# Reading a nanobody's interface with a TonB C-terminal domain-containing protein

The target was a TonB C-terminal domain-containing protein from Cytophagales, and the sequence used may represent one domain of it. The site lay mostly on β-strands, with neighbouring loops supplying the rest.

Target sequence: MTLKNYLPYLVLFLAFTFTAQQAIGQERIYKMAQNPPKPKRGLEAFHEHVTQNVQKYKSGARGNVFVQFVVEKDGKLSNIKVLKGVGNTNKAVIKALETAPRWLPGKQNGRPVRVQKILAVKIG

Starting nanobody (VHH) sequence: EVQLVESGGGLVQPGRSLTLSCAASGFTFSDNFNGWYRQAPGKQRELVAAILDGAIDYADSVKGRFTISRDNAKNSIYLQMNSLRPEDTALYYCAAFDDYKSVWYWGQGTQVTVSS

Folding the sequences together gives this model.
């Protein structure tokens, strides 16, 4: 067998493994990670960041915000859903999470993975 | 196997009270998001009351009338519903989010009907 006869299999194998790995790695949200994600500066600093952003929008806003999101492999927060907000401030909450300092991502077998979380954030 | 089992629903007159209960097995409510949701016919399921890490909040339509609580020793959550109105008529669901497994658990629902 010549190298020419192996080339179609090599290209197909590389294309398949690349496409499959990329789709699984980017789209999969882990149910349980060996190392859970956490905010780099702790939950208190994260809550203050959210509070400051929400209160900049509506200075008298007070209460608990319940928010669901994904911690991405690079530590950004995405897929943000406000389960229960404070007044008409949901857009400010989403913006606060989008602009939050990056989290430490969750890890599985030593590599970053996407992990879903729900948090309560006290505003005020 | 995780099970959330609601009880305490029924038919009541406007202005009366009901207490809903939800017992969990295979799962611990503490340290996780717990919520009561409701769904009236033809409407979307809505969050009624929530508790996480001691933080509590309610839908605006039930504030001052409904109270969520948790008994960790019984691994149960409750919804005290006072001053019930016809618009509170719905199928009420117990829900929890297992932060460790990143999954939602739902009960089967208990019907509350408020009518004269």
């Amino acid at each position: 067998m010549t190298l020419k006869n192996y080339l179609p299999y090599l290209v197909l194998f590389l294309a398949f493994t690349f496409t499959a790995q990329q789709a699984i790695g980017q789209e999969r949200i882990y149910k349980m990670a060996q190392n859970p994600p956490k905010p780099k500066r702790g939950l208190e600093a994260f809550h203050e960041h959210v509070t400051q952003n929400v209160q900049k929008y509506k200075s008298g806003a007070r209460g608990n915000v319940f928010v669901q999101f994904v911690v991405e492999k690079d530590g950004k927060l995405s897929n943000i859903k406000v389960l229960k907000g404070v007044g008409n401030t949901n857009k400010a909450v989403i913006k606060a999470l989008e602009t939050a300092p990056r989290w430490l991502p969750g890890k599985q077998n030593g590599r970053p993975v996407r992990v879903q979380k729900i948090l309560a954030v006290k505003i005020g | 196997e995780v099970q959330l089992v609601e009880s305490g629903g029924g038919l009541v007159q406007p202005g009366r009270s009901l207490t809903l209960s939800c017992a969990a097995s295979g799962f611990t409510f503490s340290d996780n998001f717990n919520g009561w949701y409701r769904q009236a016919p033809g409407k979307q399921r809505e969050l009624v009351a929530a508790i996480l890490d001691g933080a509590i909040d309610y839908a605006d339509s039930v504030k001052g009338r409904f109270t969520i609580s948790r008994d960790n020793a019984k691994n149960s959550i409750y919804l005290q519903m006072n001053s019930l109105r016809p618009e509170d008529t719905a199928l009420y669901y117990c829900a929890a989010f297992d932060d460790y497994k990143s999954v939602w658990y739902w009960g089967q629902g208990t019907q509350v009907t408020v009518s004269s």

Numbering runs sequentially along each chain and follows no antibody scheme. The target's strands presented a hydrophobic patch of F66, L83, I118, L119 and A120, along with the polar N64, Q68 and Q116 and the positively charged K84 and K117. Target K31 and M32 sat in a loop.

In the starting design, binder residues F33, L47, A50, L52, A55, F97 and W104 covered the hydrophobic patch. Among the nanobody's complementarity-determining regions (CDRs), CDR2 also reached target N64 and K84, while CDR3 reached target Q116, K117, K31 and M32.

Nothing was measured in a laboratory: every structure and outcome was a computed prediction. Each variant was made from the best design so far, the incumbent, and compared with it.

## Variant 1: I56L

The CDR2 mutation I56L came out behind in the prediction, and the starting design remained the incumbent. Binder I56 had formed a hydrogen bond to target N64 through its backbone, whereas the leucine variant could not be placed reliably on the target. Leucine offers the same backbone atoms, so the effect was probably indirect, perhaps a change in the local shape of CDR2.

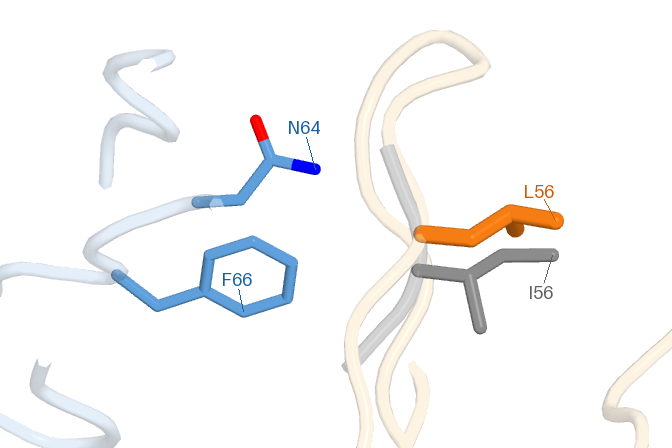
The I56L mutation is shown with the old side chain in gray, the new one in orange, and target N64 and F66 in blue. These views use one predicted model apiece and draw its polar contacts as dashes; the text goes by what most predictions agree on, which may be fewer bonds.

## Variant 2: Y100F

With Y100F in CDR3, the modelled interaction got stronger, and this variant became the incumbent. Both rings rested against target M32, and the binder's neighbouring K101 now leaned on that methionine too. Phenylalanine is tyrosine without the hydroxyl group. The less polar ring may have suited the methionine better, or allowed the loop to settle closer to it.

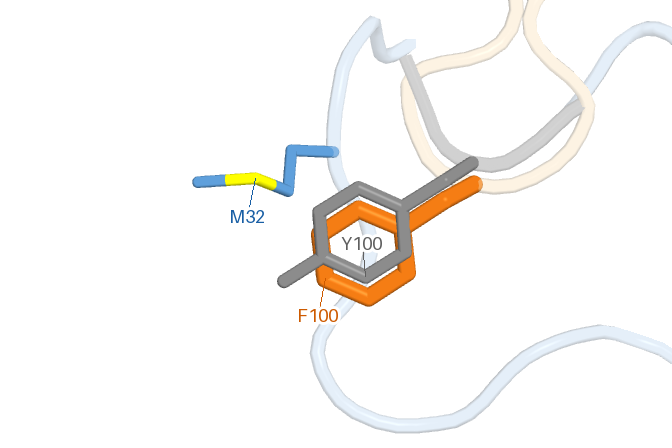
The Y100F mutation is shown beside target M32.

## Variant 3: I51F

I51F, in CDR2, ranked far worse and was discarded. Binder I51 had only grazed target F66, yet its replacement left the complex without a dependable predicted arrangement. So slight a contact hardly explained the loss. More plausibly, the bulky ring disturbed the nanobody's own packing and displaced its neighbours A50 and L52, which both lay against target F66.

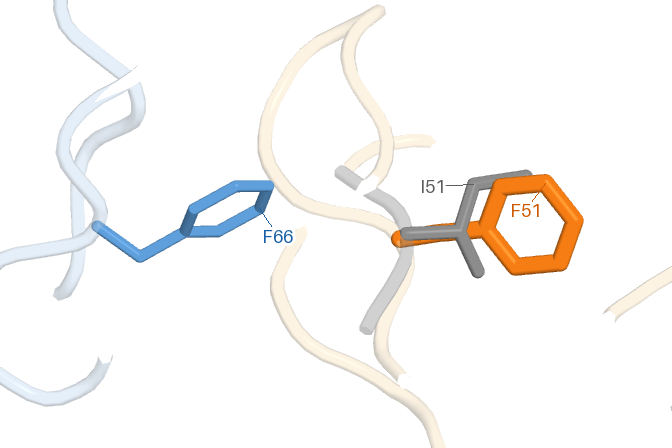
I51F is shown near target F66, with the variant laid onto the earlier design's pose.

## Variant 4: A50Y

The modelled interaction got weaker with A50Y in CDR2, so alanine was kept. Its methyl group had fitted against target F66. With tyrosine, the nanobody adopted a different pose, in which the new ring merely brushed target L83. The likely reading is that this part of the interface had little spare room, so a larger side chain moved the binder instead of improving its packing.

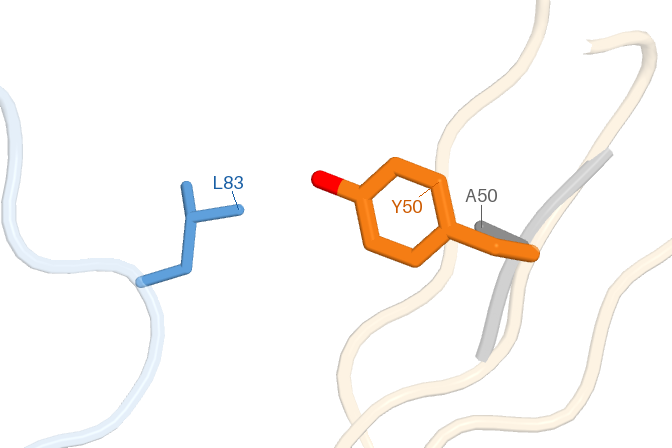
A50Y is shown near target L83, with the old binder laid onto the new pose.

## Variant 5: W104R

The CDR3 variant W104R came out far behind in the prediction and was dropped. In the incumbent, W104 had hydrogen-bonded to target Q68 and lain against target I118. With arginine, no convincing placement emerged. Tryptophan combines a hydrogen-bond donor with a broad nonpolar face. Arginine can also donate hydrogen bonds, but its charged, flexible side chain was probably a poor cover for the hydrophobic patch.

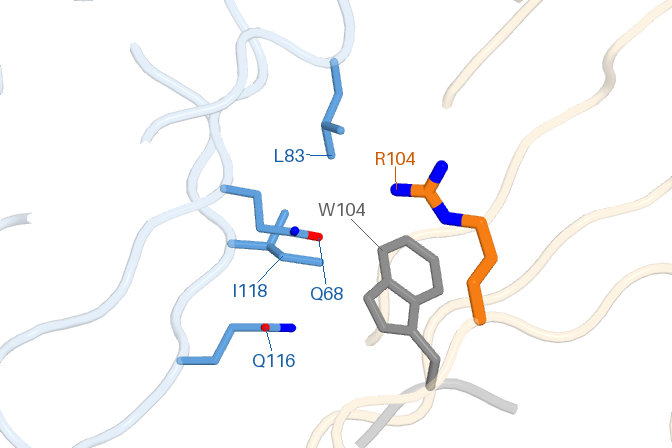
W104R is shown among target Q68, L83, Q116 and I118.

## Variant 6: D57T

D57T in CDR2 made the modelled interaction much weaker, and the incumbent stood. Binder D57 had nestled against target K84 and formed a salt bridge with it, while the threonine variant's position on the target was uncertain. Threonine is polar but uncharged, which suggests that the negative charge opposite this lysine mattered.

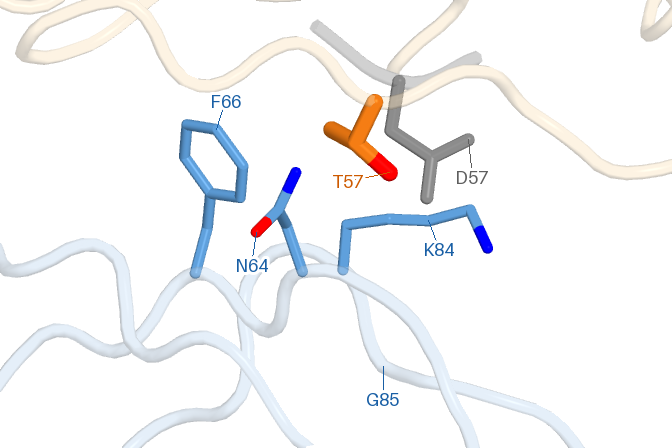
D57T is shown with target N64, F66, K84 and G85.

## Variant 7: D53F

The CDR2 mutation D53F ranked better and was carried forward, giving an incumbent with D53F/Y100F. Neither aspartate nor phenylalanine made a consistent contact with the target, so the contacts did not explain the gain. An effect on loop conformation was possible, since the adjacent binder residue L52 sat on the hydrophobic patch.

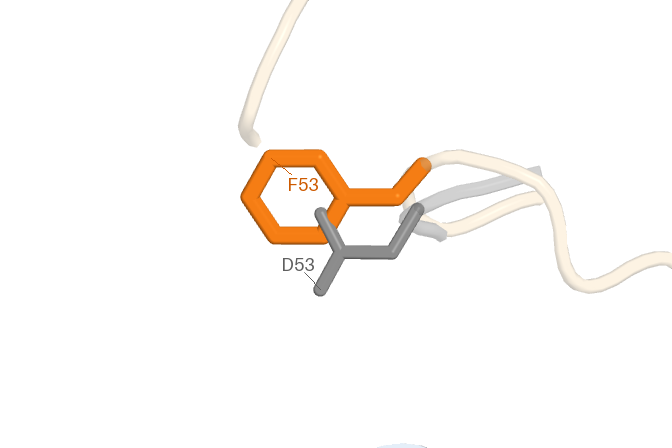
D53F is shown with no target residue close enough to be drawn.

## Variant 8: D57P

With D57P, the design fell far behind in the prediction, and aspartate was retained. In the incumbent, this CDR2 residue had touched target F66 and K84 and paired its charge with the lysine. The proline variant had no trustworthy pose. Proline removes the charge and also restricts the backbone. Either could have contributed, but loss of charge was the feature shared with D57T.

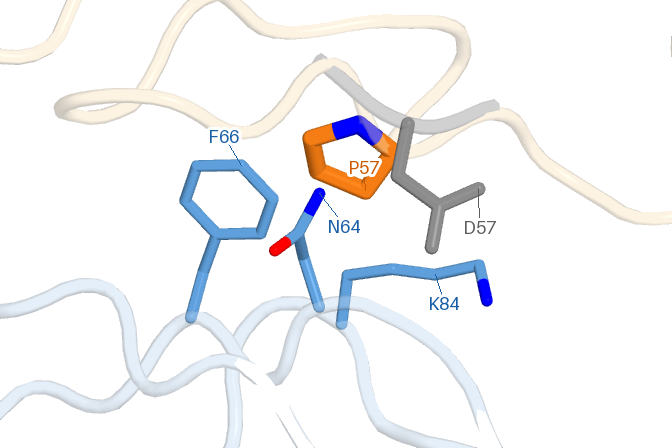
D57P is shown near target N64, F66 and K84, with the variant laid onto the earlier design's pose.

## Variant 9: F97K

F97K, in CDR3, ranked far worse and was not kept. The ring of binder F97 had lain across target Q116, K117 and I118, a continuous stretch of strand. With lysine, the prediction did not settle on a reliable complex. The mutation removed a flat nonpolar surface and introduced a positive charge where target K117 had been close by, and both changes were plausibly unfavourable.

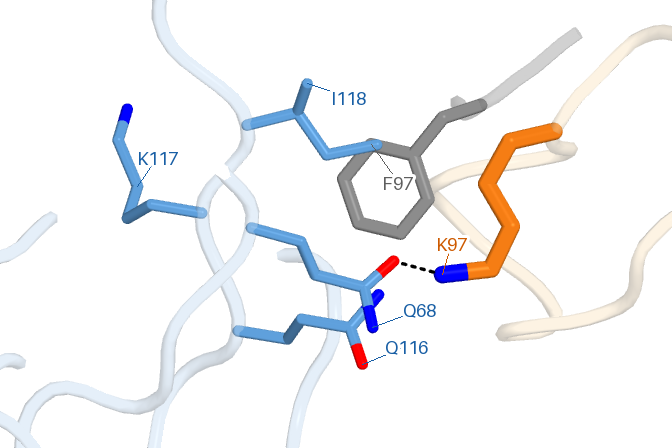
F97K is shown with target Q68, Q116, K117 and I118.

## Variant 10: F97Y

The modelled interaction got much weaker with F97Y, leaving the incumbent unchanged. The phenylalanine's fit against target Q116, K117 and I118 again gave way to an uncertain pose. Because tyrosine keeps the ring and adds only a hydroxyl, aromatic character was evidently not enough. The position may have lacked either room for that hydroxyl or a hydrogen-bonding partner for it.

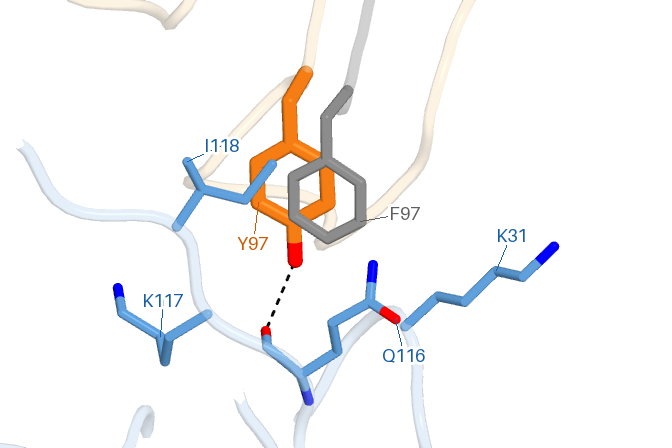
F97Y is shown with target K31, Q116, K117 and I118.

## Variant 11: F100R

F100R in CDR3 came out ahead in the prediction, so the incumbent now carried F53 and R100. Like phenylalanine, arginine rested against target M32, but its backbone also formed a hydrogen bond with the backbone of that residue. Meanwhile, binder V103 lost its packing against target K31.

Arginine's long aliphatic stem can pack against methionine while its charged tip stays in water. Since the new hydrogen bond joined main-chain atoms, the side chain probably helped indirectly, by allowing a loop position in which the backbones could meet.

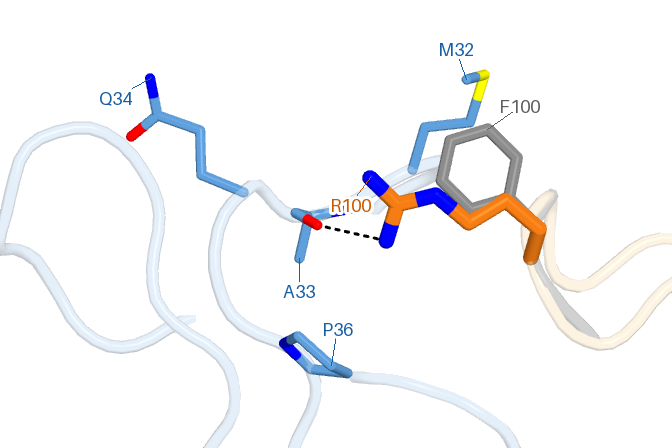
F100R is shown near target M32, A33, Q34 and P36, with the old binder laid onto the new pose.

## Variant 12: R100N

The R100N variant ranked far worse, and arginine stayed. Asparagine only skimmed target K31, M32 and A33, losing both the packing and the backbone hydrogen bond with M32. Binder S102 gained packing and a backbone hydrogen bond with target K31, but these did not make up the difference. The short, polar side chain seemed unable to stand in for arginine's stem.

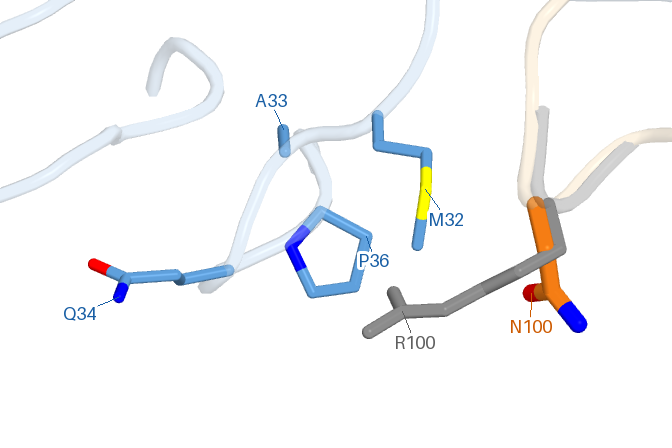
R100N is shown with target M32, A33, Q34 and P36.

## Variant 13: D57T

Made this time in the incumbent carrying F53 and R100, D57T came out far behind in the prediction and was rejected. Here the contacts could be compared directly: threonine still lay against target F66 and K84, but the salt bridge from position 57 was gone. Binder D60 formed its own salt bridge with target K84 without rescuing the design. This supported the inference that the charge mattered, and that its placement mattered as well.

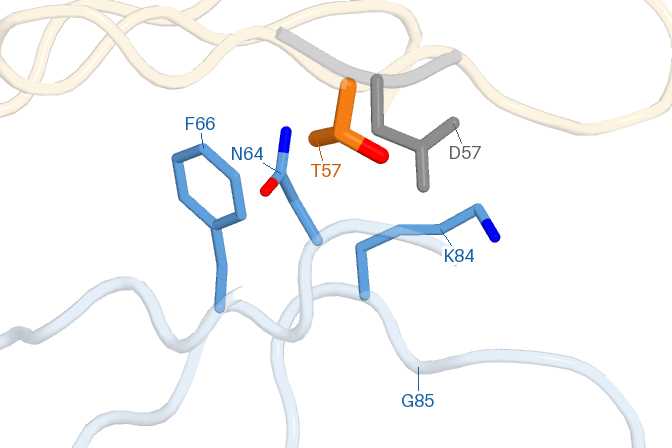
D57T is shown beside target N64, F66, K84 and G85.

## Variant 14: S102T

S102T in CDR3 greatly weakened the modelled interaction, so serine was kept. Binder S102 had hydrogen-bonded to the backbone of target Q116, whereas the variant could not be positioned with confidence. Threonine retains the hydroxyl but adds a methyl group beside it. Close to the target's main chain, that extra bulk may have caused crowding or turned the hydroxyl away from its partner.

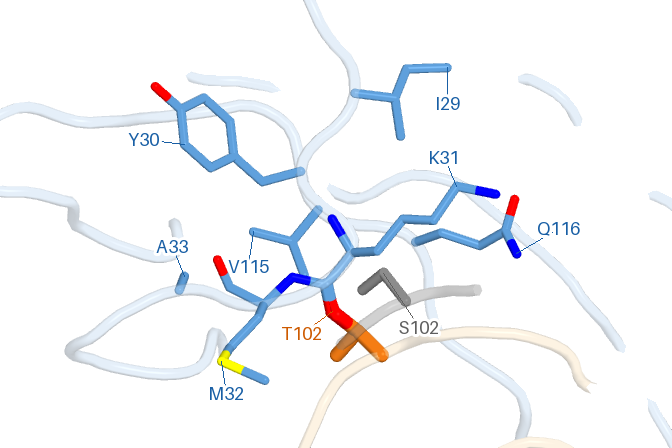
S102T is shown with target residues including K31, M32, V115 and Q116.

## Variant 15: I56Y

The CDR2 variant I56Y ranked worse and was set aside. Tyrosine preserved the backbone hydrogen bond to target N64, so the contacts offered no explanation. Both leucine and tyrosine had now fallen short of isoleucine here. One possibility is that isoleucine, which branches next to the backbone, better supported the local conformation.

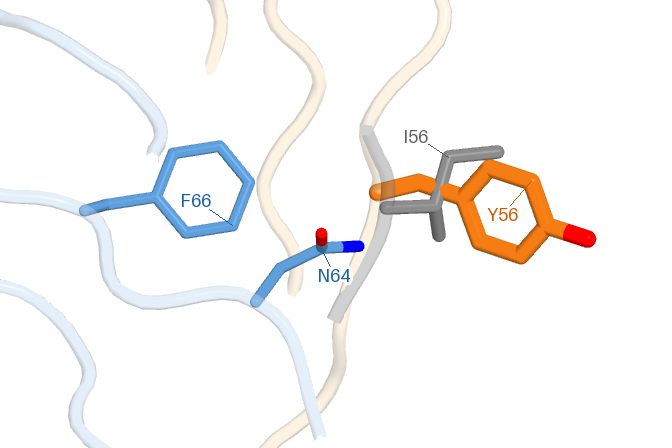
I56Y is shown near target N64 and F66.

## Variant 16: A59S

With A59S in CDR2, the design came out about level in the prediction, and the incumbent was retained. Alanine and serine each made only glancing contact with target K84. A small residue at the margin of the interface could apparently take on a hydroxyl with little cost or benefit.

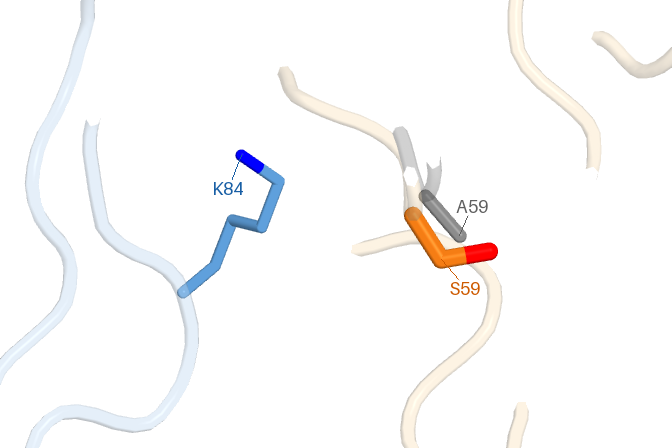
A59S is shown beside target K84.

## Variant 17: R100S

The modelled interaction got weaker with R100S, and arginine remained in CDR3. Serine only lightly touched target K31 and M32, giving up arginine's packing and backbone hydrogen bond with M32, while binder S102 gained packing against target K31. As with asparagine, a short polar residue appeared to engage the methionine poorly. Length alone could not account for the ranking, however, because the smaller serine cost less than asparagine had.

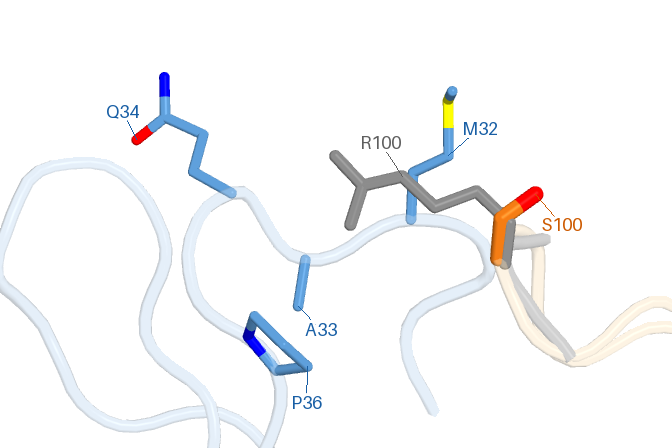
R100S is shown with target M32, A33, Q34 and P36.

## Variant 18: F97I

F97I in CDR3 ranked far worse, and the incumbent held. Where phenylalanine had spanned target Q116, K117 and I118, isoleucine yielded no credible arrangement of the complex. Isoleucine is hydrophobic, but it is shorter and branched. Together with the lysine and tyrosine variants, this suggested that the position depended on both the flat shape and the nonpolar character of the phenyl ring.

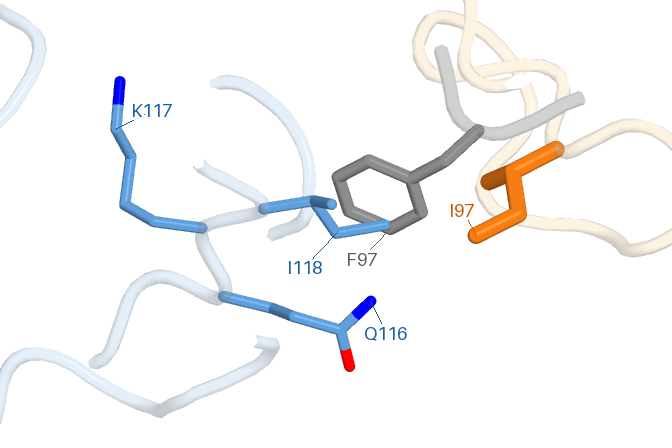
F97I is shown with target Q116, K117 and I118.

## The final design

The best design was variant 11, which differed from the start by D53F/Y100R, position 100 having passed through phenylalanine. It ranked far better than the starting nanobody, and its interface was predicted with confidence.

Final nanobody sequence: EVQLVESGGGLVQPGRSLTLSCAASGFTFSDNFNGWYRQAPGKQRELVAAILFGAIDYADSVKGRFTISRDNAKNSIYLQMNSLRPEDTALYYCAAFDDRKSVWYWGQGTQVTVSS

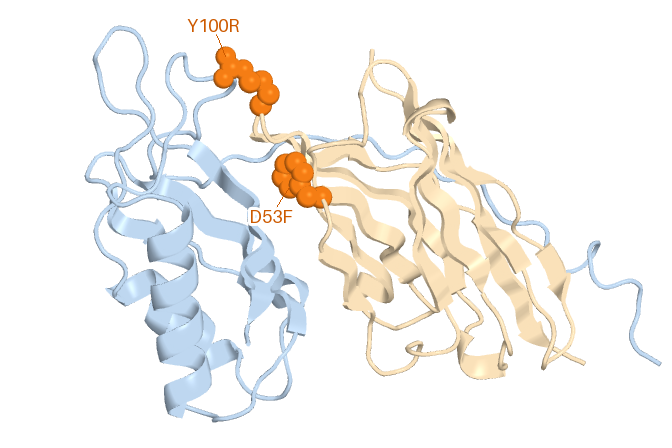
The whole final complex is shown with the target in pale blue, the binder in pale orange, and the side chains that differ from the start as orange spheres.

## What this target wants from a binder

The predictions favoured closely fitted nonpolar cover for the target's strands. Binder F97 lay along target Q116, K117 and I118, while binder W104 covered target L83 and I118 and hydrogen-bonded to target Q68. A small residue suited binder position 50, opposite target F66. Binder F33, L47, L52 and A55 completed this surface, although they were never varied.

Around that patch, the predictions favoured precisely placed polar groups: aspartate at binder position 57 for target K84, and serine at 102 for the backbone of target Q116. Binder D99 paired with target K117, but its contribution was untested. At binder position 100, arginine did best, combining packing against target M32 with a backbone hydrogen bond. Isoleucine was preferred at binder positions 51 and 56, and phenylalanine over aspartate at 53, for reasons the contacts did not reveal.

The changes to avoid in the binder, according to the predictions, were removing the charge at 57, introducing positive charge at 97 or 104, placing large rings at 50 or 51, and putting short polar residues at 100. Even an added hydroxyl at 97 or an added methyl at 102 carried a large predicted cost.